Biochemist: How can a binder cover greasy, aromatic side chains while satisfying the charged groups around them? That is the problem at this site on a gamma-glutamylcyclotransferase family protein from an unclassified Catenovulum.

The target: MTNIFTYGSLMYAPVWQTIVAGNYHSEPACLDGFIRYGVKNEEYPVVKPNPQAQTQGLIYFNVNSQDLTRLDIFEGEYYQRQTKNLVLAKGETIQADCYILKPDYYDISDNLDWSIQKFEQVGLQNFLAKYNGFNAIQSQ

The starting 85-residue minibinder: SEFRRLDAEEATELARRLLARLGMELPPDRVRERYDERAGGGTVSAEELAQIIVDVLGEPARRNKRHLFAVLAGVRYVDRKLAAQ

Structure prediction before any mutation:
């Protein structure tokens, strides 16, 4: 059982529910000391260390080991899962695992702030549509 | 249960179908080789099948979250179908 902090595509139910089978409580949370950047030519972000930055996202609580394995597969080679302290809206600190961009792959970052608004308007639909062969079959 | 395990024949055929949807027409023998390496003659979970597919796709897939999403979406869809049986 592990808390998982998300800051990109996994914050959105259509993506999260495709990856994991379980249902988990979630809350807004802040990751101090990390900045969220876009990925060159992609709709999803990374986070990199930056002592002056904060990244807002969601914690999913008590994710089981089977779903954790699915998340690890989904995040792939560029990210390493690391335990960090997260701050909840009420100010409480809690531990959660975060997917952090590996230093060897820093060059995939465009080093521009990742836009949540652009993702919600366009990027999420583009992300889902590129794999809609499965979704189209399901919806029929 | 939605965690039903797959034997070698079922897993190989499902992997082949998922790879074909990604535009990959790899021979079933390559899928079976990866299955045998992971399962050692036993059965696999949906997660292990997803990992087998990623292994067959290779480095490009491990570096492409959209491909990884499609693999997991396909495995989740198959997993739900098996659980409904």
């Amino acid at each position: 059982m592990t808390n998982i902090f998300t800051y990109g595509s996994l914050m959105y139910a259509p993506v999260w529910q495709t990856i994991v089978a379980g249902n988990y409580h979630s809350e807004p949370a802040c990751l101090d000391g990390f900045i969220r950047y876009g990925v060159k030519n992609e709709e999803y972000p990374v986070v990199k260390p930056n002592p002056q930055a904060q990244t807002q996202g969601l914690i999913y609580f008590n994710v089981n080991s089977q779903d954790l394995t699915r998340l690890d597969i989904f995040e792939g080679e560029y990210y390493q899962r690391q335990t960090k302290n997260l701050v909840l809206a009420k100010g409480e600190t809690i531990q959660a695992d975060c997917y952090i961009l590996k230093p060897d792959y820093y060059d995939i970052s465009d080093n521009l702030d990742w836009s949540i608004q652009k993702f919600e308007q366009v990027g999420l639909q583009n992300f889902l549509a590129k794999y809609n062969g499965f979704n189209a079959i399901q919806s029929q | 249960s939605e965690f039903r395990r797959l034997d070698a024949e079922e897993a190989t055929e499902l992997a082949r179908r998922l790879l074909a949807r990604l535009g990959m027409e790899l021979p079933p023998d390559r899928v079976r080789e990866r299955y045998d390496e992971r399962a050692g003659g036993g059965t696999v979970s949906a997660e292990e099948l997803a990992q087998i597919i990623v292994d067959v796709l290779g480095e490009p897939a491990r570096r492409n979250k959209r491909h990884l999403f499609a693999v997991l979406a396909g495995v989740r869809y198959v997993d739900r179908k098996l659980a409904a049986q």

Structural biologist: Every structure and change in binding here is predicted, not measured. Each trial is compared with the reference, the best design so far.

Biochemist: Does predicted binding get better or worse with the binder's glutamate 47 and arginine 76 both changed to tyrosine?

Structural biologist: Far worse, the prediction says. In the reference, Glu47 on helix 3 forms a salt bridge with the target's Arg70, while Arg76 on helix 5 touches its Ala21. The variant has no reliable placement, and neither change can be singled out.

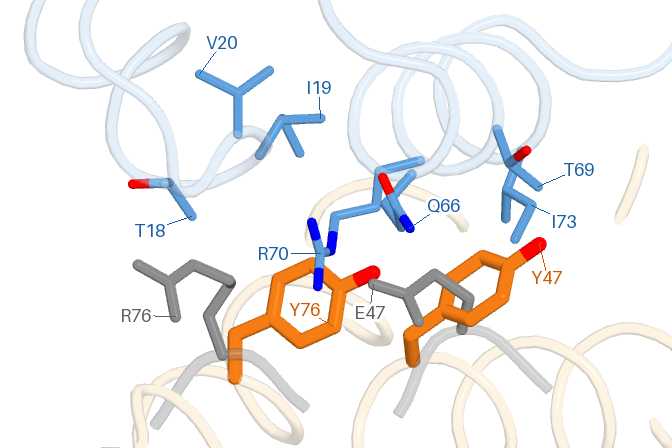
Glutamate 47 and arginine 76 to tyrosine near Arg70 and Ile19, with old side chains gray, new ones orange and target residues blue. Each close-up shows one of several predicted models, with close polar atoms joined by dashes; the description keeps to bonds found in a majority of the models.

Biochemist: Up, down or flat after leucine 72 to valine?

Structural biologist: Predicted flat, so leucine stays. Both side chains, on helix 5, reach the target's Ile19, Ile73 and Phe74, suggesting that a smaller aliphatic group suffices.

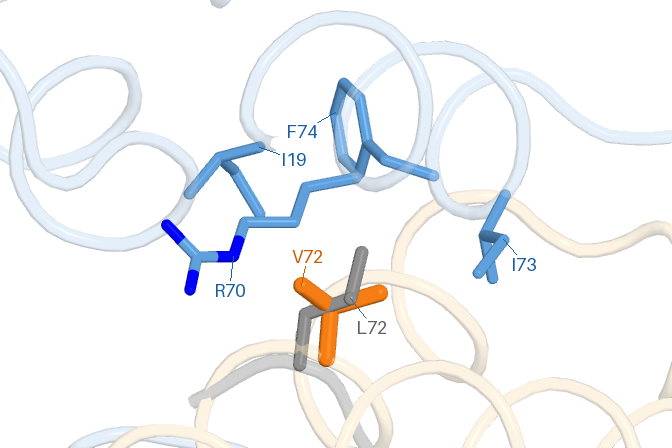
Leucine 72 to valine, beside the target's Ile19, Ile73 and Phe74.

Biochemist: Suppose we introduce glutamate 47 to phenylalanine. What happens?

Structural biologist: Binding is predicted to weaken sharply. The ring lies against the target's Thr69, Arg70 and Ile73, but the salt bridge to Arg70 and hydrogen bond to Gln66 disappear. Nonpolar contact seems a poor substitute.

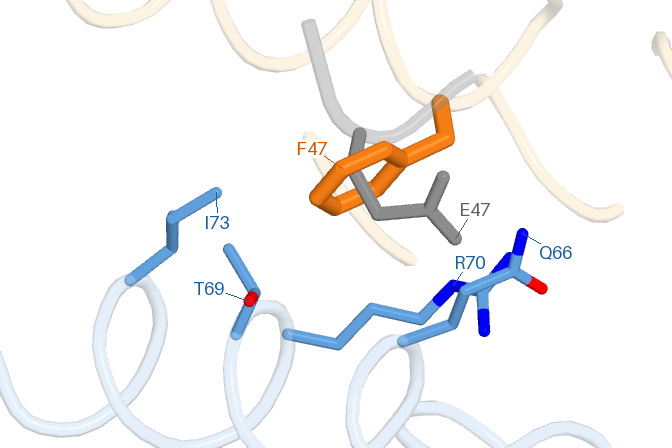
Glutamate 47 to phenylalanine, by the target's Gln66 and Arg70.

Biochemist: True or false: alanine 73 to valine with arginine 80 to glutamine would outperform the reference.

Structural biologist: False, it is predicted to fall far short. The original helix 5 residues only graze the target's Thr18 and Gln17, respectively. No convincing complex emerges, and those faint contacts don't explain why.

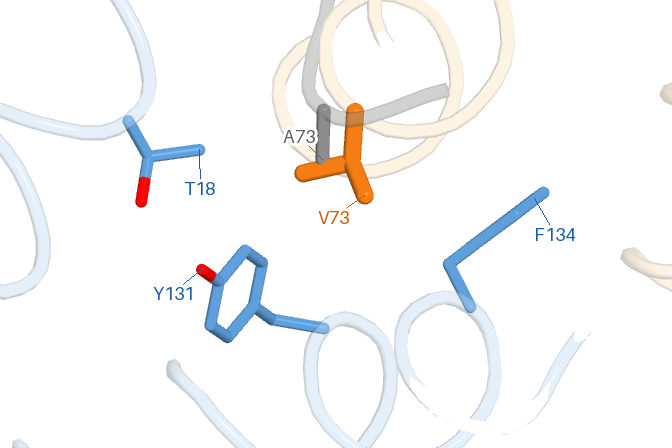
Alanine 73 to valine, near the target's Thr18, Tyr131 and Phe134.

Biochemist: Is modelled binding better or worse with threonine 43 to serine?

Structural biologist: Better, as modelled, and this becomes the reference. Neither version of this loop residue holds a contact with the target. Elsewhere, the binder's Arg76 gains a hydrogen bond to the backbone of the target's Val20, so the benefit may be indirect.

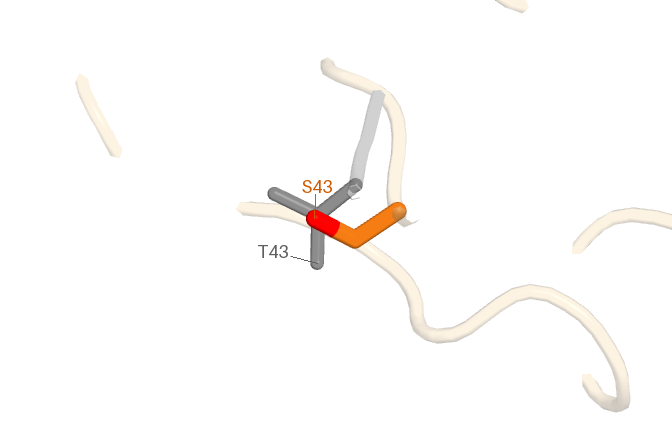
Threonine 43 to serine, with no target residue close enough to draw.

Biochemist: Glutamate 47 to lysine with alanine 70 to glycine: up, down or flat?

Structural biologist: Far down, as computed, with no dependable pose. Lysine would bring positive charge toward the target's Arg70. Glycine removes a methyl group that touched its Tyr131 and could loosen helix 5. Either might be responsible.

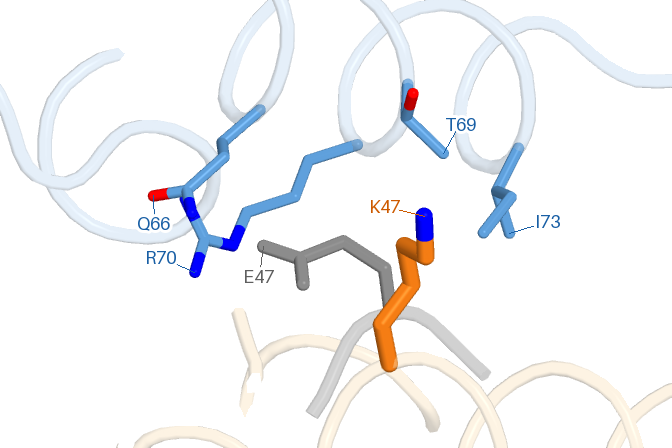
Glutamate 47 to lysine, near the target's Gln66 and Arg70.

Biochemist: Suppose we change lysine 65 to arginine.

Structural biologist: Binding is expected to weaken greatly. Lys65, on helix 5, lies among the target's Tyr44, Phe74, Tyr79 and Phe127, pairing with Glu75 and hydrogen bonding to Tyr79. Arginine keeps both polar links but leaves Phe127. Its broader tip may fit poorly, though the contacts hardly explain so large a drop.

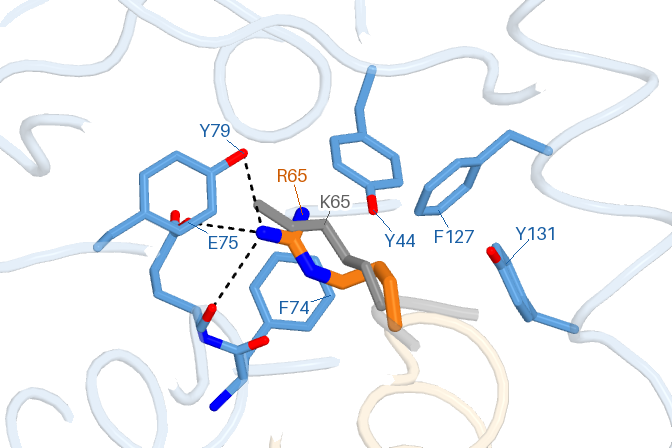
Lysine 65 to arginine, among the target's Tyr44, Phe74, Glu75 and Tyr79.

Biochemist: True or false: leucine 72 to phenylalanine would beat the reference.

Structural biologist: False, its predicted binding is far worse. The ring meets the same target residues, but the binder's Lys65 loses the target's Phe127, and its Arg76 no longer rests on Val20. Since valine is tolerated, I suspect excess bulk shifts the helix.

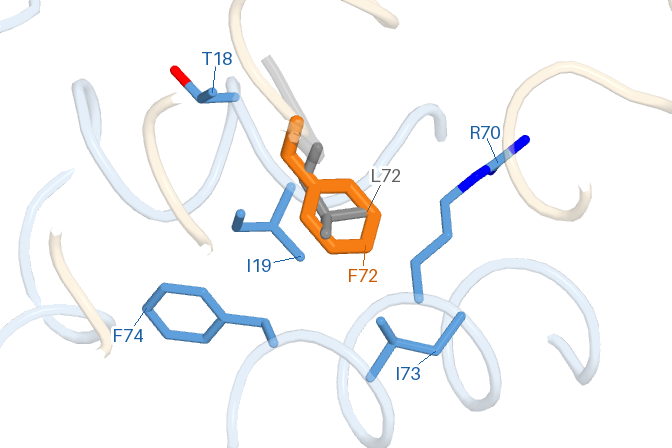
Leucine 72 to phenylalanine, against the target's Ile19, Ile73 and Phe74.

Biochemist: Does the variant with arginine 76 to leucine fare better or worse?

Structural biologist: Worse, by prediction. Leucine touches the target's Ile19 and Arg70 and removes a like-charge encounter with the latter, but gives up Thr18, Ala21 and the backbone hydrogen bond at Val20. A long hydrogen-bond donor apparently suits this edge.

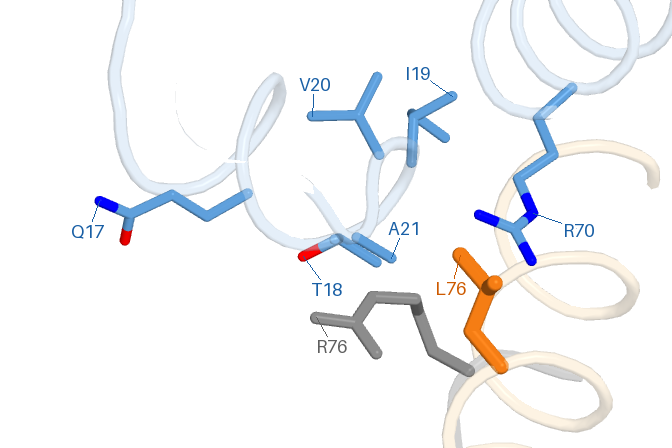
Arginine 76 to leucine, near the target's Thr18, Val20 and Arg70.

Biochemist: Up, down or flat for valine 54 to glutamine?

Structural biologist: Steeply down in the prediction, with no trustworthy placement. Val54 only brushes the target's Ile73, so perhaps the polar replacement disturbs the binder's own packing around helix 3.

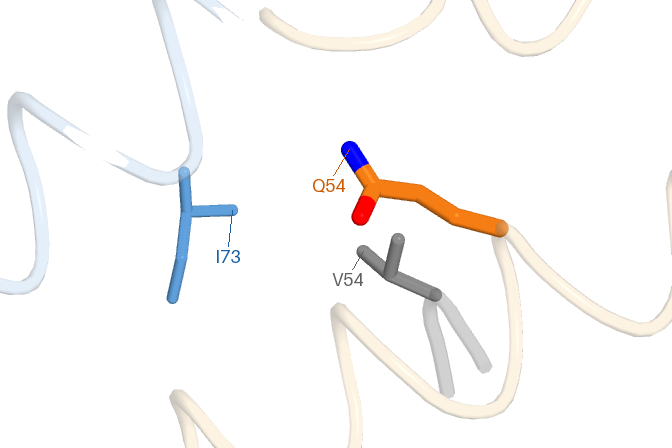
Valine 54 to glutamine, near the target's Ile73.

Biochemist: What would follow from lysine 65 to glutamate plus arginine 66 to lysine?

Structural biologist: Binding is predicted to be much weaker. Glu65 hydrogen bonds to the target's Ser9, but faces Glu75 with like charge where a salt bridge stood. Lys66 pairs with the target's Glu42 and Glu43, whereas arginine paired only with Glu42. I suspect the charge reversal, though it isn't isolated.

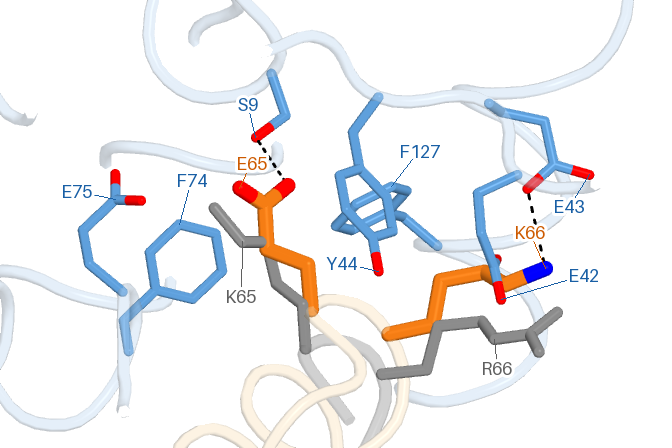
Lysine 65 to glutamate and arginine 66 to lysine, by the target's Glu42, Glu43 and Glu75.

Biochemist: True or false: glutamate 59 to arginine with arginine 66 to lysine would outperform the reference.

Structural biologist: True, by prediction, and both are carried forward. On helix 4, Glu59 sat near the target's Glu77; arginine removes that repulsion while making only glancing contact. Lys66 again bridges to the target's Glu42 and Glu43, and arginine's close approach to its Lys130 is gone. Both changes look electrostatically favorable, but their shares are unknown.

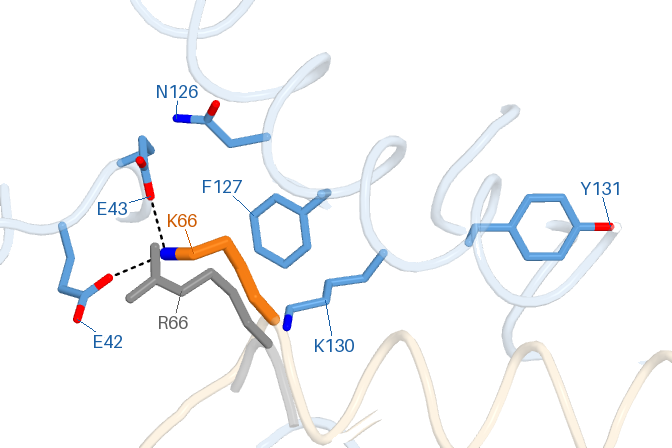
Arginine 66 to lysine, near the target's Glu42, Glu43 and Lys130.

Biochemist: Better or worse with leucine 6 to serine?

Structural biologist: Better, as computed, giving a new reference. Neither residue at this helix 1 position steadily touches the target. The binder's Leu22 gains contact with the target's Lys130, while its Glu47 loses the hydrogen bond to Gln66. The contacts offer no clear explanation.

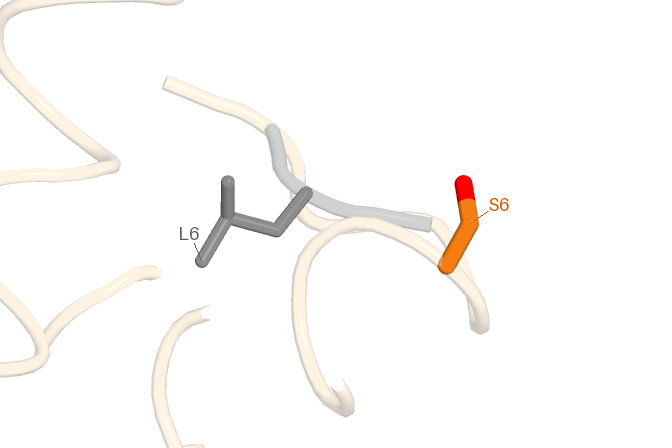
Leucine 6 to serine, with the old binder laid onto the new pose and no target residue close enough to draw.

Biochemist: Up, down or flat after glutamate 47 to tryptophan?

Structural biologist: Down, as modelled. Tryptophan still touches the target's Gln66 and Thr69 but cannot form the salt bridge with Arg70, again suggesting that the charge matters.

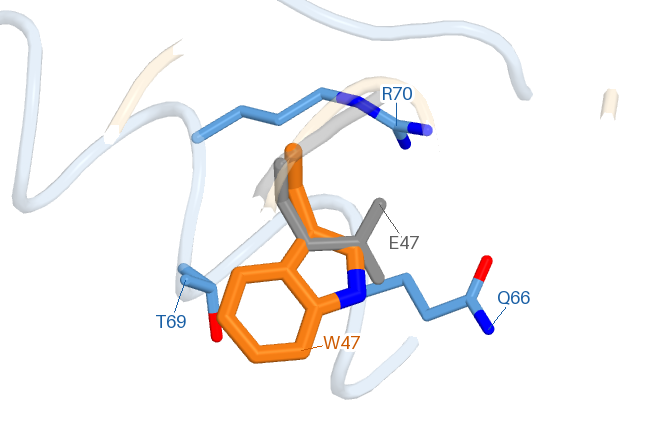
Glutamate 47 to tryptophan, beside the target's Gln66, Thr69 and Arg70.

Biochemist: Suppose lysine 65 to glutamine comes with glycine 74 to asparagine.

Structural biologist: Binding would be expected to weaken. Gln65 trades the salt bridge with the target's Glu75 for a hydrogen bond and loses Tyr79. On helix 5, Gly74 skimmed the target's Phe134, while asparagine makes no lasting contact. The lost charge is a plausible cause, but either change could contribute.

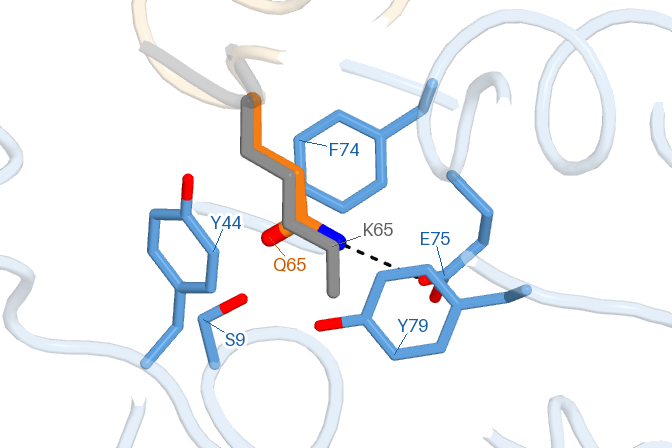
Lysine 65 to glutamine, near the target's Glu75 and Tyr79.

Biochemist: True or false: lysine 65 to arginine with leucine 72 to methionine would come out ahead.

Structural biologist: False, it is expected to underperform. Arg65 keeps the links to the target's Glu75 and Tyr79 and now reaches Phe127, while Met72 loses its Phe74. Arginine already fared badly alone, so methionine's part is uncertain.

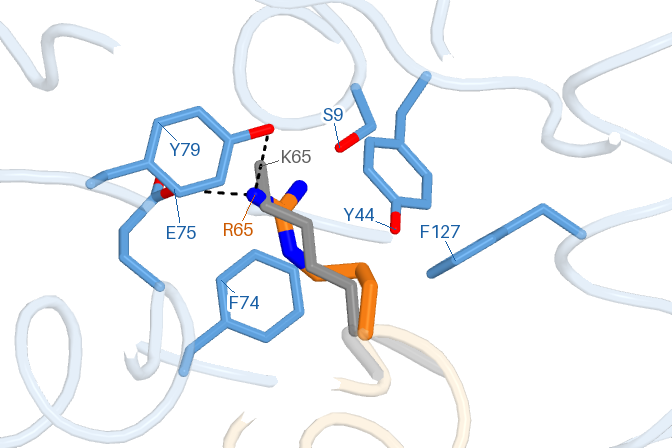
Lysine 65 to arginine, among the target's Glu75, Tyr79 and Phe127.

Biochemist: Does leucine 22 to threonine improve or worsen predicted binding?

Structural biologist: Neither, the prediction says, so leucine remains. On helix 1 it rests against the target's Lys130, which threonine scarcely reaches. That contact seems dispensable.

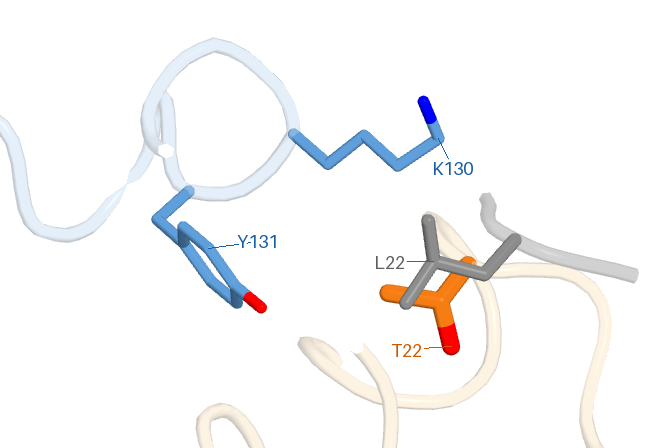
Leucine 22 to threonine, near the target's Lys130 and Tyr131.

Biochemist: Lysine 65 to phenylalanine with phenylalanine 69 to tryptophan: up, down or flat?

Structural biologist: Far down, the prediction says. Phe65 keeps aromatic neighbors but forfeits the polar links to the target's Glu75 and Tyr79. Trp69, on helix 5, retains the target's Phe74 and gains Tyr131, but leaves Val15, Thr18, Ile19 and Phe127, perhaps because it is too large. Either loss could matter.

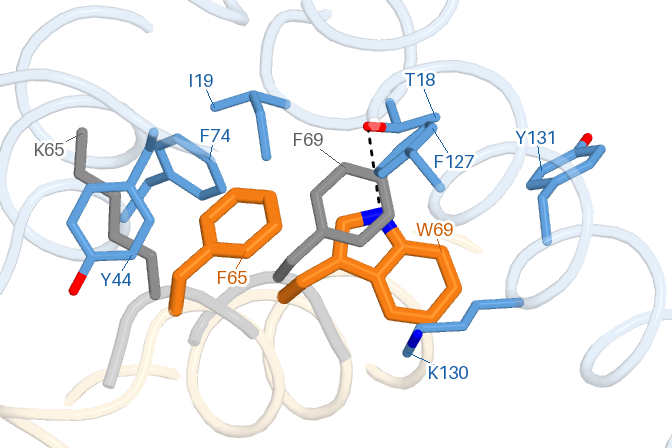
Lysine 65 to phenylalanine and phenylalanine 69 to tryptophan, among the target's Ile19, Tyr44, Phe74 and Phe127.

Biochemist: Which design is best overall?

Structural biologist: The one combining leucine 6 to serine, threonine 43 to serine, glutamate 59 to arginine and arginine 66 to lysine. It is predicted to bind far better than the start, with a confidently modelled interface.

Its sequence: SEFRRSDAEEATELARRLLARLGMELPPDRVRERYDERAGGGSVSAEELAQIIVDVLGRPARRNKKHLFAVLAGVRYVDRKLAAQ

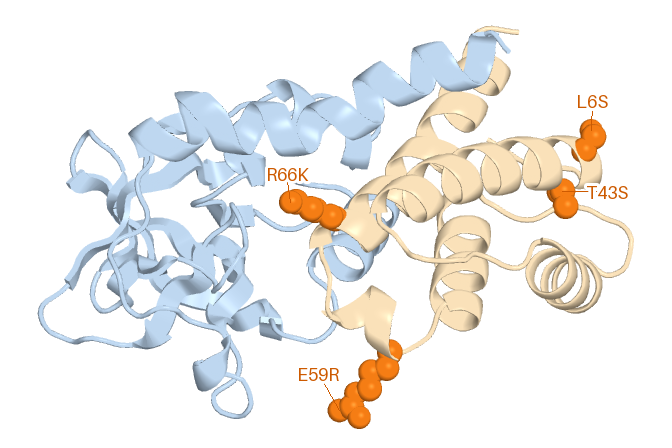
The final complex, with the target pale blue, the binder pale orange and side chains that differ from the start as orange spheres.

Biochemist: What does this target want from a binder?

Structural biologist: The predictions favor a closely fitted hydrophobic center on helix 5. The binder's Leu68, Phe69 and Leu72 gather on the target's Phe74, with the last two also covering Ile19. Position 72 does best with a modest aliphatic side chain.

Around that center, they favor complementary charges: the binder's Lys65 for the target's Glu75, Lys66 for Glu43, and Glu47 and Asp79 for Arg70. In the final model, the binder's Arg59, Arg62 and Arg63 all pair with the target's Glu77, and its Arg76 donates a hydrogen bond to the target's backbone. Some of these positions are never varied alone, so their roles are inferred.

The predictions argue against aromatic rings at binder positions 47 and 72, leucine at 76, glutamine at 54, and every tested replacement for Lys65, even arginine.